Q: The target is a bacterial transporter, or possibly one domain of it: MEESTPPAEAEPAAAAPAAPAQPRNPLHGVTLEAMLRALHAHYGWDGLAEQLPMRCFEHEPSLGSSLKFLRKTPWARAKVESLYLFLLREQRRAAR

The starting binder is an antibody Fv: VH: EVQLVQSGAEVKKPGDSLKISCKGSGYTFKNPHIGWVRQKPGKGLEWMGIIFRRTFGTRYSPSSLGQVSISVDKSISTAYLQWSSLKASDTAMYYCARDYLGEHAENTAAALAYWGQGTLVTVSS VL: QSVLTQPPSVSAAPGQKVTISCSGSNSNLENDLVSWYQQLPETAPKLLIYENNKRPSGIPDRFSGSKSGTSATLGITGLQTGDEADYYCGTEGGLPASEVFGTGTKVTVL

A model of the two together, with the target as the first chain:
Amino acid sequence: MEESTPPAEAEPAAAAPAAPAQPRNPLHGVTLEAMLRALHAHYGWDGLAEQLPMRCFEHEPSLGSSLKFLRKTPWARAKVESLYLFLLREQRRAAR
Amino acid sequence: EVQLVQSGAEVKKPGDSLKISCKGSGYTFKNPHIGWVRQKPGKGLEWMGIIFRRTFGTRYSPSSLGQVSISVDKSISTAYLQWSSLKASDTAMYYCARDYLGEHAENTAAALAYWGQGTLVTVSS
Amino acid sequence: QSVLTQPPSVSAAPGQKVTISCSGSNSNLENDLVSWYQQLPETAPKLLIYENNKRPSGIPDRFSGSKSGTSATLGITGLQTGDEADYYCGTEGGLPASEVFGTGTKVTVL
């Protein structure tokens, strides 16, 4: 699912995601940076590149360069958000 | 420069095992993935699965899961598609394809940029 | 969603333009990139368009692609007899690093 970076002060960053509207957004309050840090901590760059085959994860990956690309690239951000939701679900199952 | 050369055509009977190959050559960008696509007679393209060269993980389409195996021998740059027991419905042209389009592509798995010539597998009684 | 629908066939005279649509009913077109493939008779598919509208080296600019919402379009201008082929759209499916092909469109040059 989608969505966008946290509001901070980005008046022109009106990304137009088509995320399904749910009563509660599980990504509420979660920044793209936080999502990426969690995914990187869990999968590593190599694992992340397998899950989300993007140039930013396969070629000299770094948090900074990946965030720069993801912030300007809605299709890529949507995939990161979807994988992050999957990771949250997996972690809840493991904590049971 | 990049070439994917597949093994030759096969004529088999139901129940036979089979392993077909796809050998890559030419220069290689880091971490190319190899996918398999089938085309049954008179039908369209159907993605079957992919193998990741870096991690050797595999993913299969729902129709291929449990029906075929994809593997790779990294030392000879060769990917394989293997059946333990062929069915007549496995009659098709099988292509290997590689998804990396060089340094200009941003989604390294969304486009199949290089294709093998195909391996025709005919399974009949 | 798991199906990308294309018209079964289109036709036009040499020199004319054809367009081929590719539509999905779910988010895999909306939030993903579209590719297009040409399959000449008895040959392997060849990539024509990637990332919605980009052409690999060697593909002439009379082939063009666009995407809007859940629909994508391949355009072929200056139609030639050598363009008579099957054309497929493709996207990454619901699984990362997967591919979903469209139903295919046969282009006939009259």

How does it sit?

A: All structures and outcomes here are computed, with no experimental check. Numbering is sequential along each chain; H: and L: mark the antibody's heavy and light chains, and unprefixed residues are the target's. CDR-H2 meets helical Asp46, Glu50 and Gln51. CDR-H3 follows the loop at Pro53 to Arg55 and reaches Phe69 and Trp75. The light chain touches Pro53, Trp75, Ala78 and Lys79. Each trial is compared with the template, the best design so far.

Q: What does H:G102D + H:N107Y + L:A97P do?

A: It is predicted to strengthen binding and becomes the template. In CDR-H3, H:Asn107 packed only on Trp75, whereas the larger tyrosine also covers Leu52, Pro53, Met54 and Lys79. H:Asp102 keeps glycine's backbone hydrogen bond to Arg55, and CDR-L3's position 97 trades packing on Pro53 for a graze of Gln51. The pose also shifts, and no single mutation can be credited.

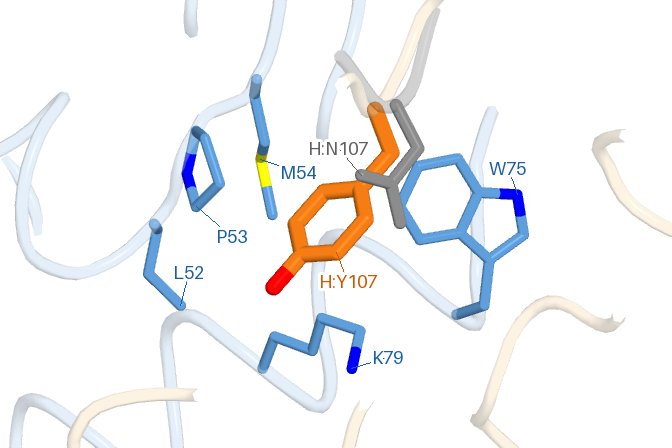
H:N107Y beside Leu52, Pro53, Met54, Trp75 and Lys79, with the old side chain gray, the new orange and target residues blue. Throughout, dashed lines are the polar contacts of just the one model drawn; the discussion ignores those that don't recur across predictions.

Q: And L:L95A + L:P96D, in CDR-L3?

A: Predicted affinity is far lower. L:Leu95 lies against helical Ser82, Leu83 and Phe86, and alanine no longer reaches Phe86. Neither residue at 96 makes steady contact, though removing proline could loosen the loop. Either change may be responsible.

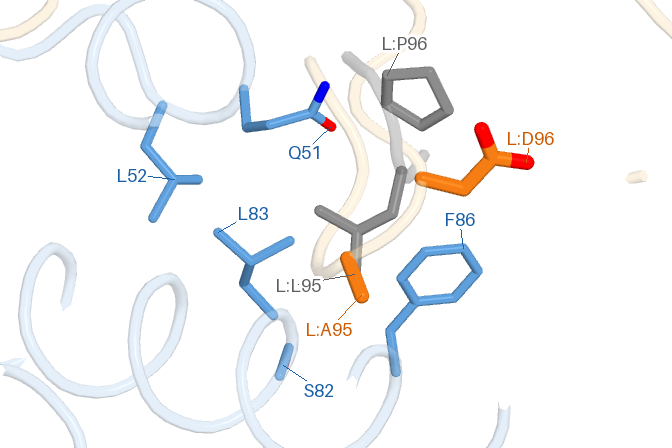
L:L95A + L:P96D near Ser82, Leu83 and Phe86.

Q: What about H:R53H + H:Y107R?

A: This is predicted to be neutral, so the template stays. Neither residue at CDR-H2's position 53 holds the target steadily. H:Arg107 retains only Pro53 and Trp75. The pose shifts, losing backbone bonds to Arg55 but adding packing on Pro53 and a hydrogen bond from H:His33 to Glu58, which may compensate.

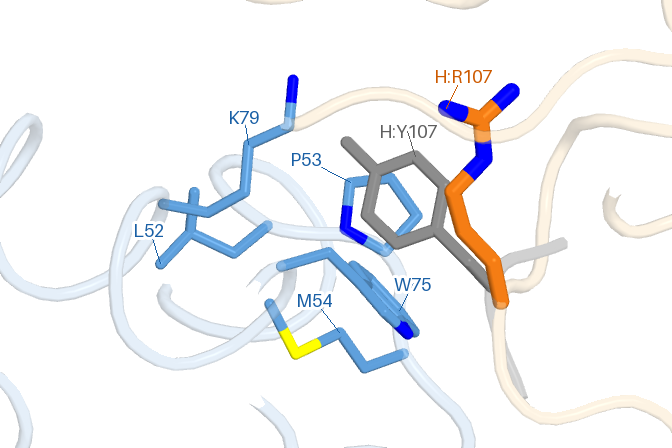
H:Y107R with Pro53, Met54 and Trp75.

Q: Does H:F52H matter?

A: Predicted affinity is about the same. Both rings pack on Glu50 from CDR-H2, suggesting that this spot accepts a more polar ring. Phenylalanine stays.

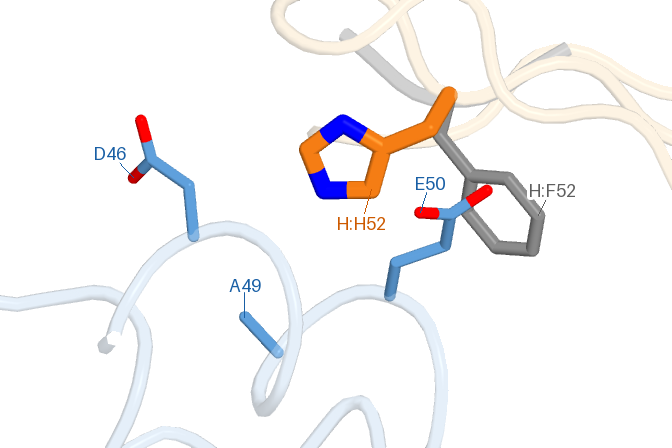
H:F52H beside Asp46 and Glu50.

Q: How does H:L101D + H:E106L fare, in CDR-H3?

A: It comes out ahead in the prediction and is carried forward. H:Leu101 only brushed Arg55 and His59; aspartate forms a salt bridge with the arginine and a hydrogen bond with the histidine. H:Leu106 keeps glutamate's backbone bond to Arg55 and its packing on Phe69 and Trp75, now without a charge against those rings. Both changes plausibly suit their surroundings, but their shares are unknown.

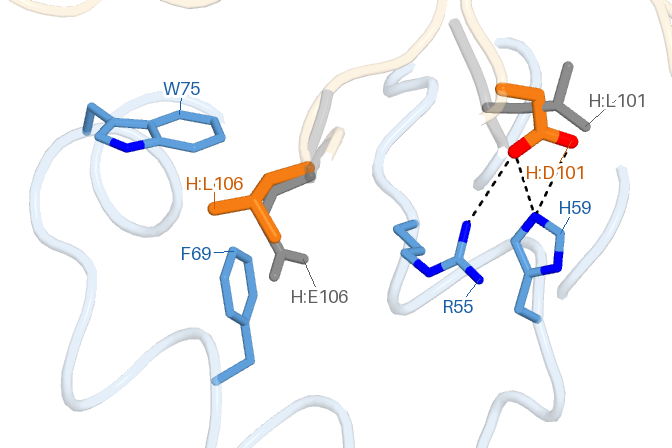
H:L101D + H:E106L with Arg55, His59, Phe69 and Trp75.

Q: What happens with H:H33P + L:E92Q?

A: The pair is predicted to weaken binding. Proline in CDR-H1 cannot make H:His33's hydrogen bond to Glu58, and a salt bridge the template has between H:Arg53 and Glu58 also goes. In CDR-L3, glutamate grazed Lys79, and glutamine grazes both it and Pro53. The losses at Glu58 are a likely, unproven cause.

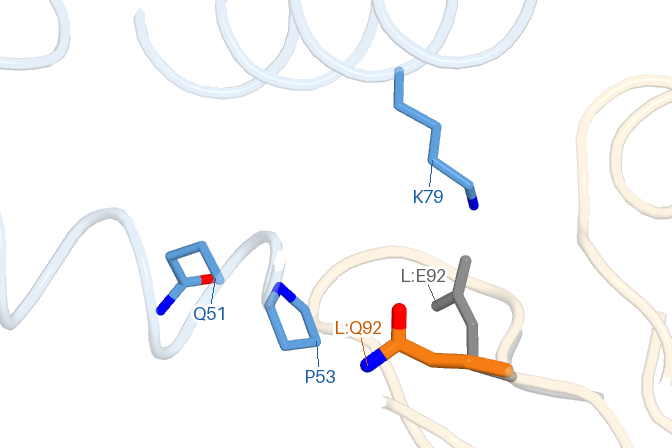
L:E92Q near Pro53 and Lys79, with the old binder overlaid on the new pose.

Q: And H:Y107L alone?

A: It comes out level in the prediction and is not kept. Leucine retains only Trp75, while H:Thr108 gains packing on Glu58 and L:Pro97 on Pro53. Tyrosine's wide reach therefore seems dispensable when neighbors adjust.

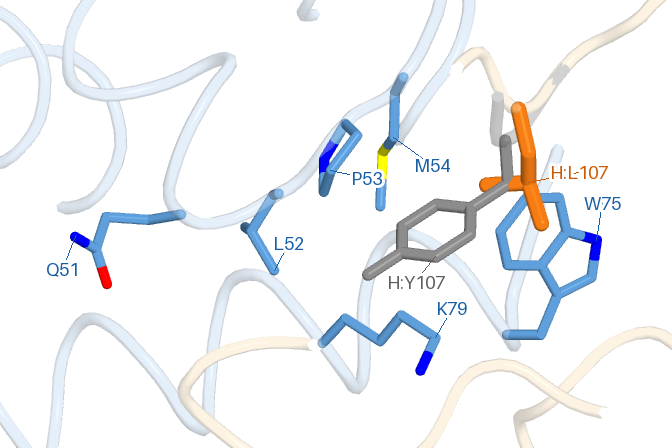
H:Y107L with Pro53, Trp75 and Lys79.

Q: What does H:D101Y + H:A105L bring?

A: It is predicted to be deleterious. Tyrosine gives up aspartate's bonds to Arg55 and His59, merely brushing the arginine, as both residues at nearby 105 do. H:Asp102's backbone bond to Arg55 and some CDR-H2 contacts also disappear. This fits a preference for negative charge at 101, without isolating it.

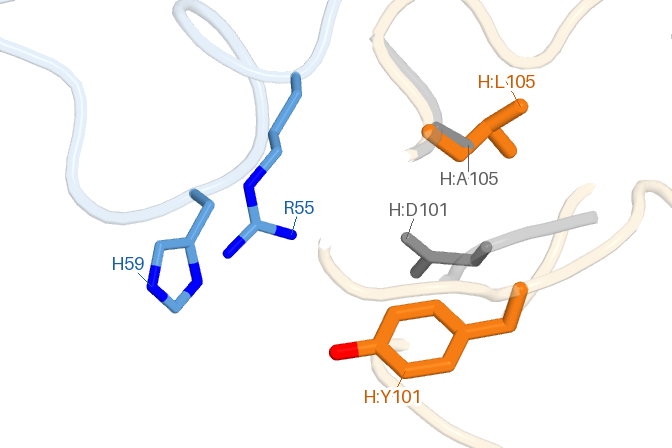
H:D101Y + H:A105L beside Arg55 and His59.

Q: How about H:R54G + H:Y107M?

A: It falls far behind in the prediction, with no reliable pose to inspect. Glycine removes the CDR-H2 side chain that packed and formed a salt bridge with Asp46 and bonded to Glu58's backbone. Since 107 tolerates leucine, losing H:Arg54 is the likelier cause, though methionine may contribute.

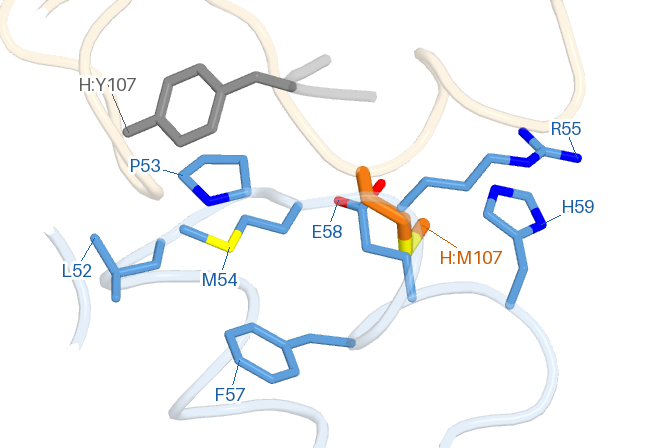
H:Y107M near Leu52, Pro53 and Met54, with the variant overlaid on the earlier pose.

Q: And H:R59L + L:N31D?

A: Predicted affinity is much lower, and the antibody's placement is uncertain. In the template, CDR-H2's H:Arg59 lightly touches Glu50 and Gln51, and CDR-L1's L:Asn31 packs on Trp75 and Ala78. Removing positive charge near a glutamate or adding negative charge against nonpolar residues could each hurt.

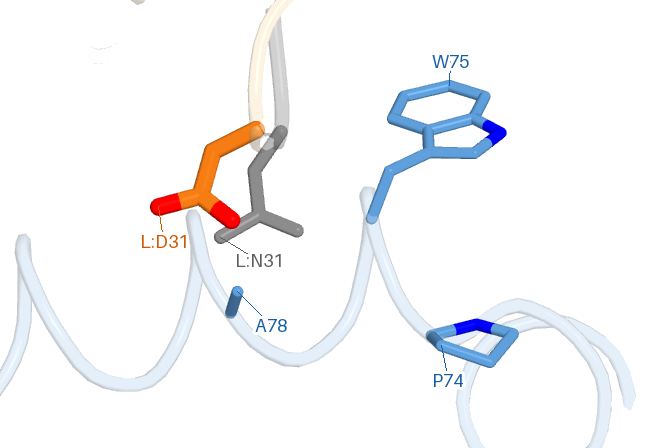
L:N31D near Pro74, Trp75 and Ala78, with the variant overlaid on the earlier pose.

Q: What does L:L95P do?

A: It is predicted to weaken binding. Proline keeps Ser82 and Leu83 and gains Leu52, but misses Phe86, as alanine did. The pose shifts, and H:His33, H:Arg53 and H:Arg54 lose their bonds to Glu58. Leucine's length may help seat the whole antibody.

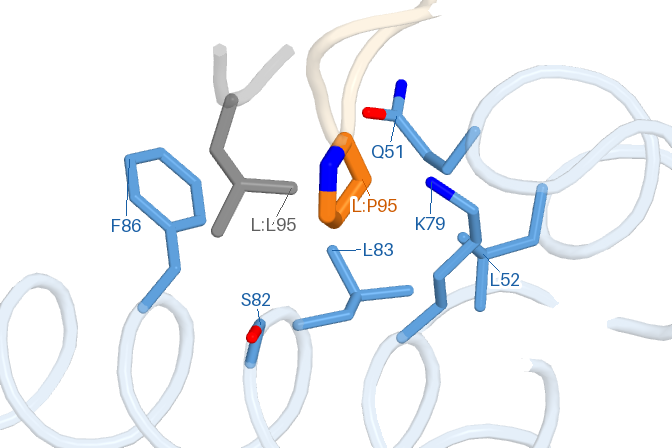
L:L95P with Leu52, Ser82, Leu83 and Phe86.

Q: What about H:T55Y, in CDR-H2?

A: It is predicted to be strongly deleterious. Threonine packs on Asp46 and hydrogen-bonds to Glu50; tyrosine packs on and bonds to Asp46 but loses Glu50. A short hydroxyl side chain seems to fit better, although the contacts hardly explain so large a drop.

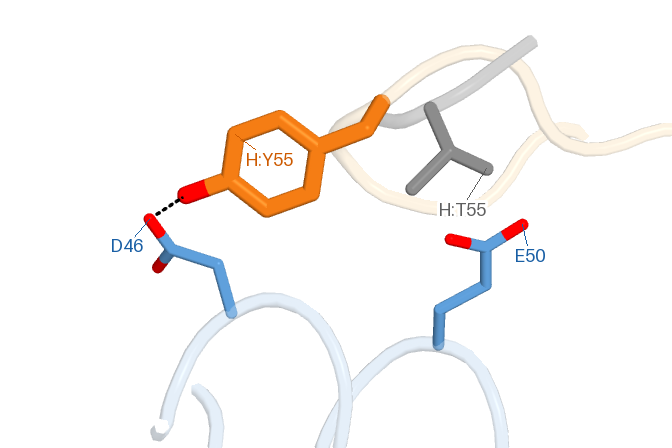
H:T55Y beside Asp46 and Glu50, with the old binder overlaid on the new pose.

Q: And L:E92L?

A: Predicted affinity is higher, and this becomes the template. L:Glu92 began in a salt bridge with Lys79 but now scarcely reaches it. Leucine packs on Pro53 instead, so the gain probably comes from exchanging an underused charge for nonpolar contact.

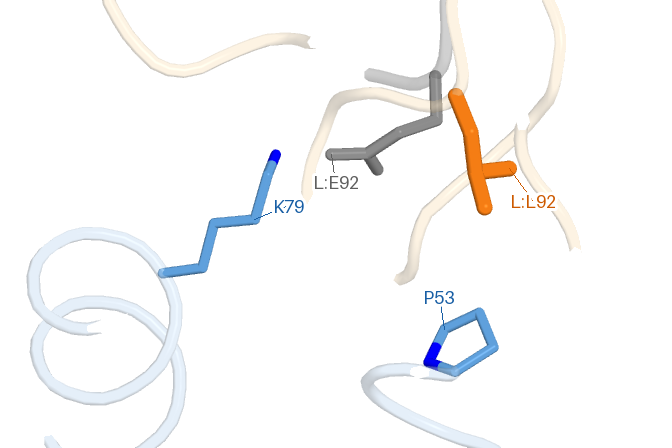
L:E92L with Pro53 and Lys79.

Q: How does H:L106W + H:Y107D + L:L33M fare?

A: It comes out behind in the prediction. H:Trp106 keeps the backbone bond and Phe69 but packs on Arg55 instead of Trp75. H:Asp107 retains Trp75 and forms a salt bridge with Lys79, leaving Leu52, Pro53 and Met54. CDR-L1's L:Met33 packs on Trp75 as leucine did. The new bridge apparently cannot offset the other changes, whose costs are not separable.

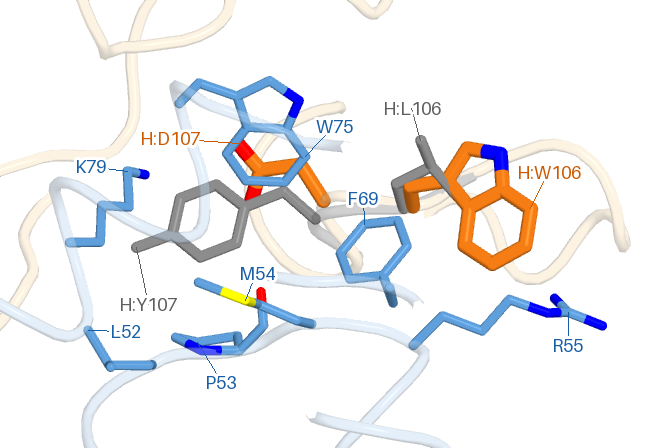
H:L106W + H:Y107D with Arg55, Phe69, Trp75 and Lys79.

Q: What of H:R54K + L:E30G?

A: The pair is predicted to be neutral and is not adopted. Lysine loses the salt bridge but still packs on Asp46 and bonds to Glu58's backbone, so a long, positive side chain may suffice. CDR-L1's position 30 has no steady contact either way. L:Leu95 also slips off Phe86, suggesting that contact alone is not decisive.

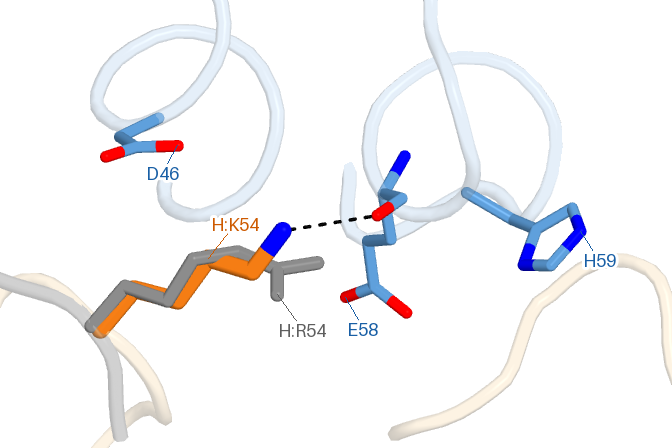
H:R54K with Asp46, Glu58 and His59.

Q: Which design is best overall?

A: The one carrying H:L101D + H:G102D + H:E106L + H:N107Y + L:E92L + L:A97P. It comes out far ahead of the start in the prediction, with a confidently modelled interface.

Its sequence is: VH: EVQLVQSGAEVKKPGDSLKISCKGSGYTFKNPHIGWVRQKPGKGLEWMGIIFRRTFGTRYSPSSLGQVSISVDKSISTAYLQWSSLKASDTAMYYCARDYDDEHALYTAAALAYWGQGTLVTVSS VL: QSVLTQPPSVSAAPGQKVTISCSGSNSNLENDLVSWYQQLPETAPKLLIYENNKRPSGIPDRFSGSKSGTSATLGITGLQTGDEADYYCGTLGGLPPSEVFGTGTKVTVL

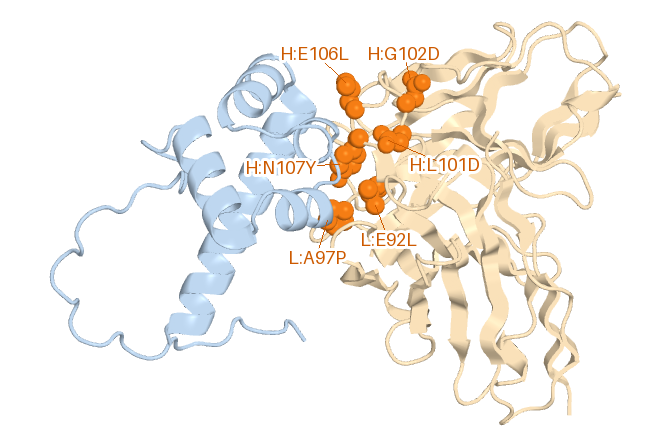
The final complex, with the target pale blue, the binder pale orange and mutated side chains as orange spheres.

Q: What does this target want from a binder?

A: The predictions favor polar partners for its charged residues: arginine or lysine at H:54 by Asp46, threonine at H:55 for Glu50, histidine at H:33 for Glu58 and aspartate at H:101 for Arg55. Its nonpolar surfaces suit leucine at H:106 against Phe69 and Trp75, at L:92 against Pro53, and at L:95 against Leu83 and Phe86. H:Thr108 bonds to Pro53's backbone and to Glu58, while L:Asp32 pairs with Lys79. H:107 packs on Trp75 with tyrosine, leucine or arginine.

The predictions argue against tyrosine at H:55 and proline at L:95. Less certainly, since these came in combinations, they disfavor shortening H:54 or L:95, removing the charge at H:101, proline at H:33, replacing H:Arg59, tryptophan at H:106, and aspartate beside Trp75 at H:107 or L:31.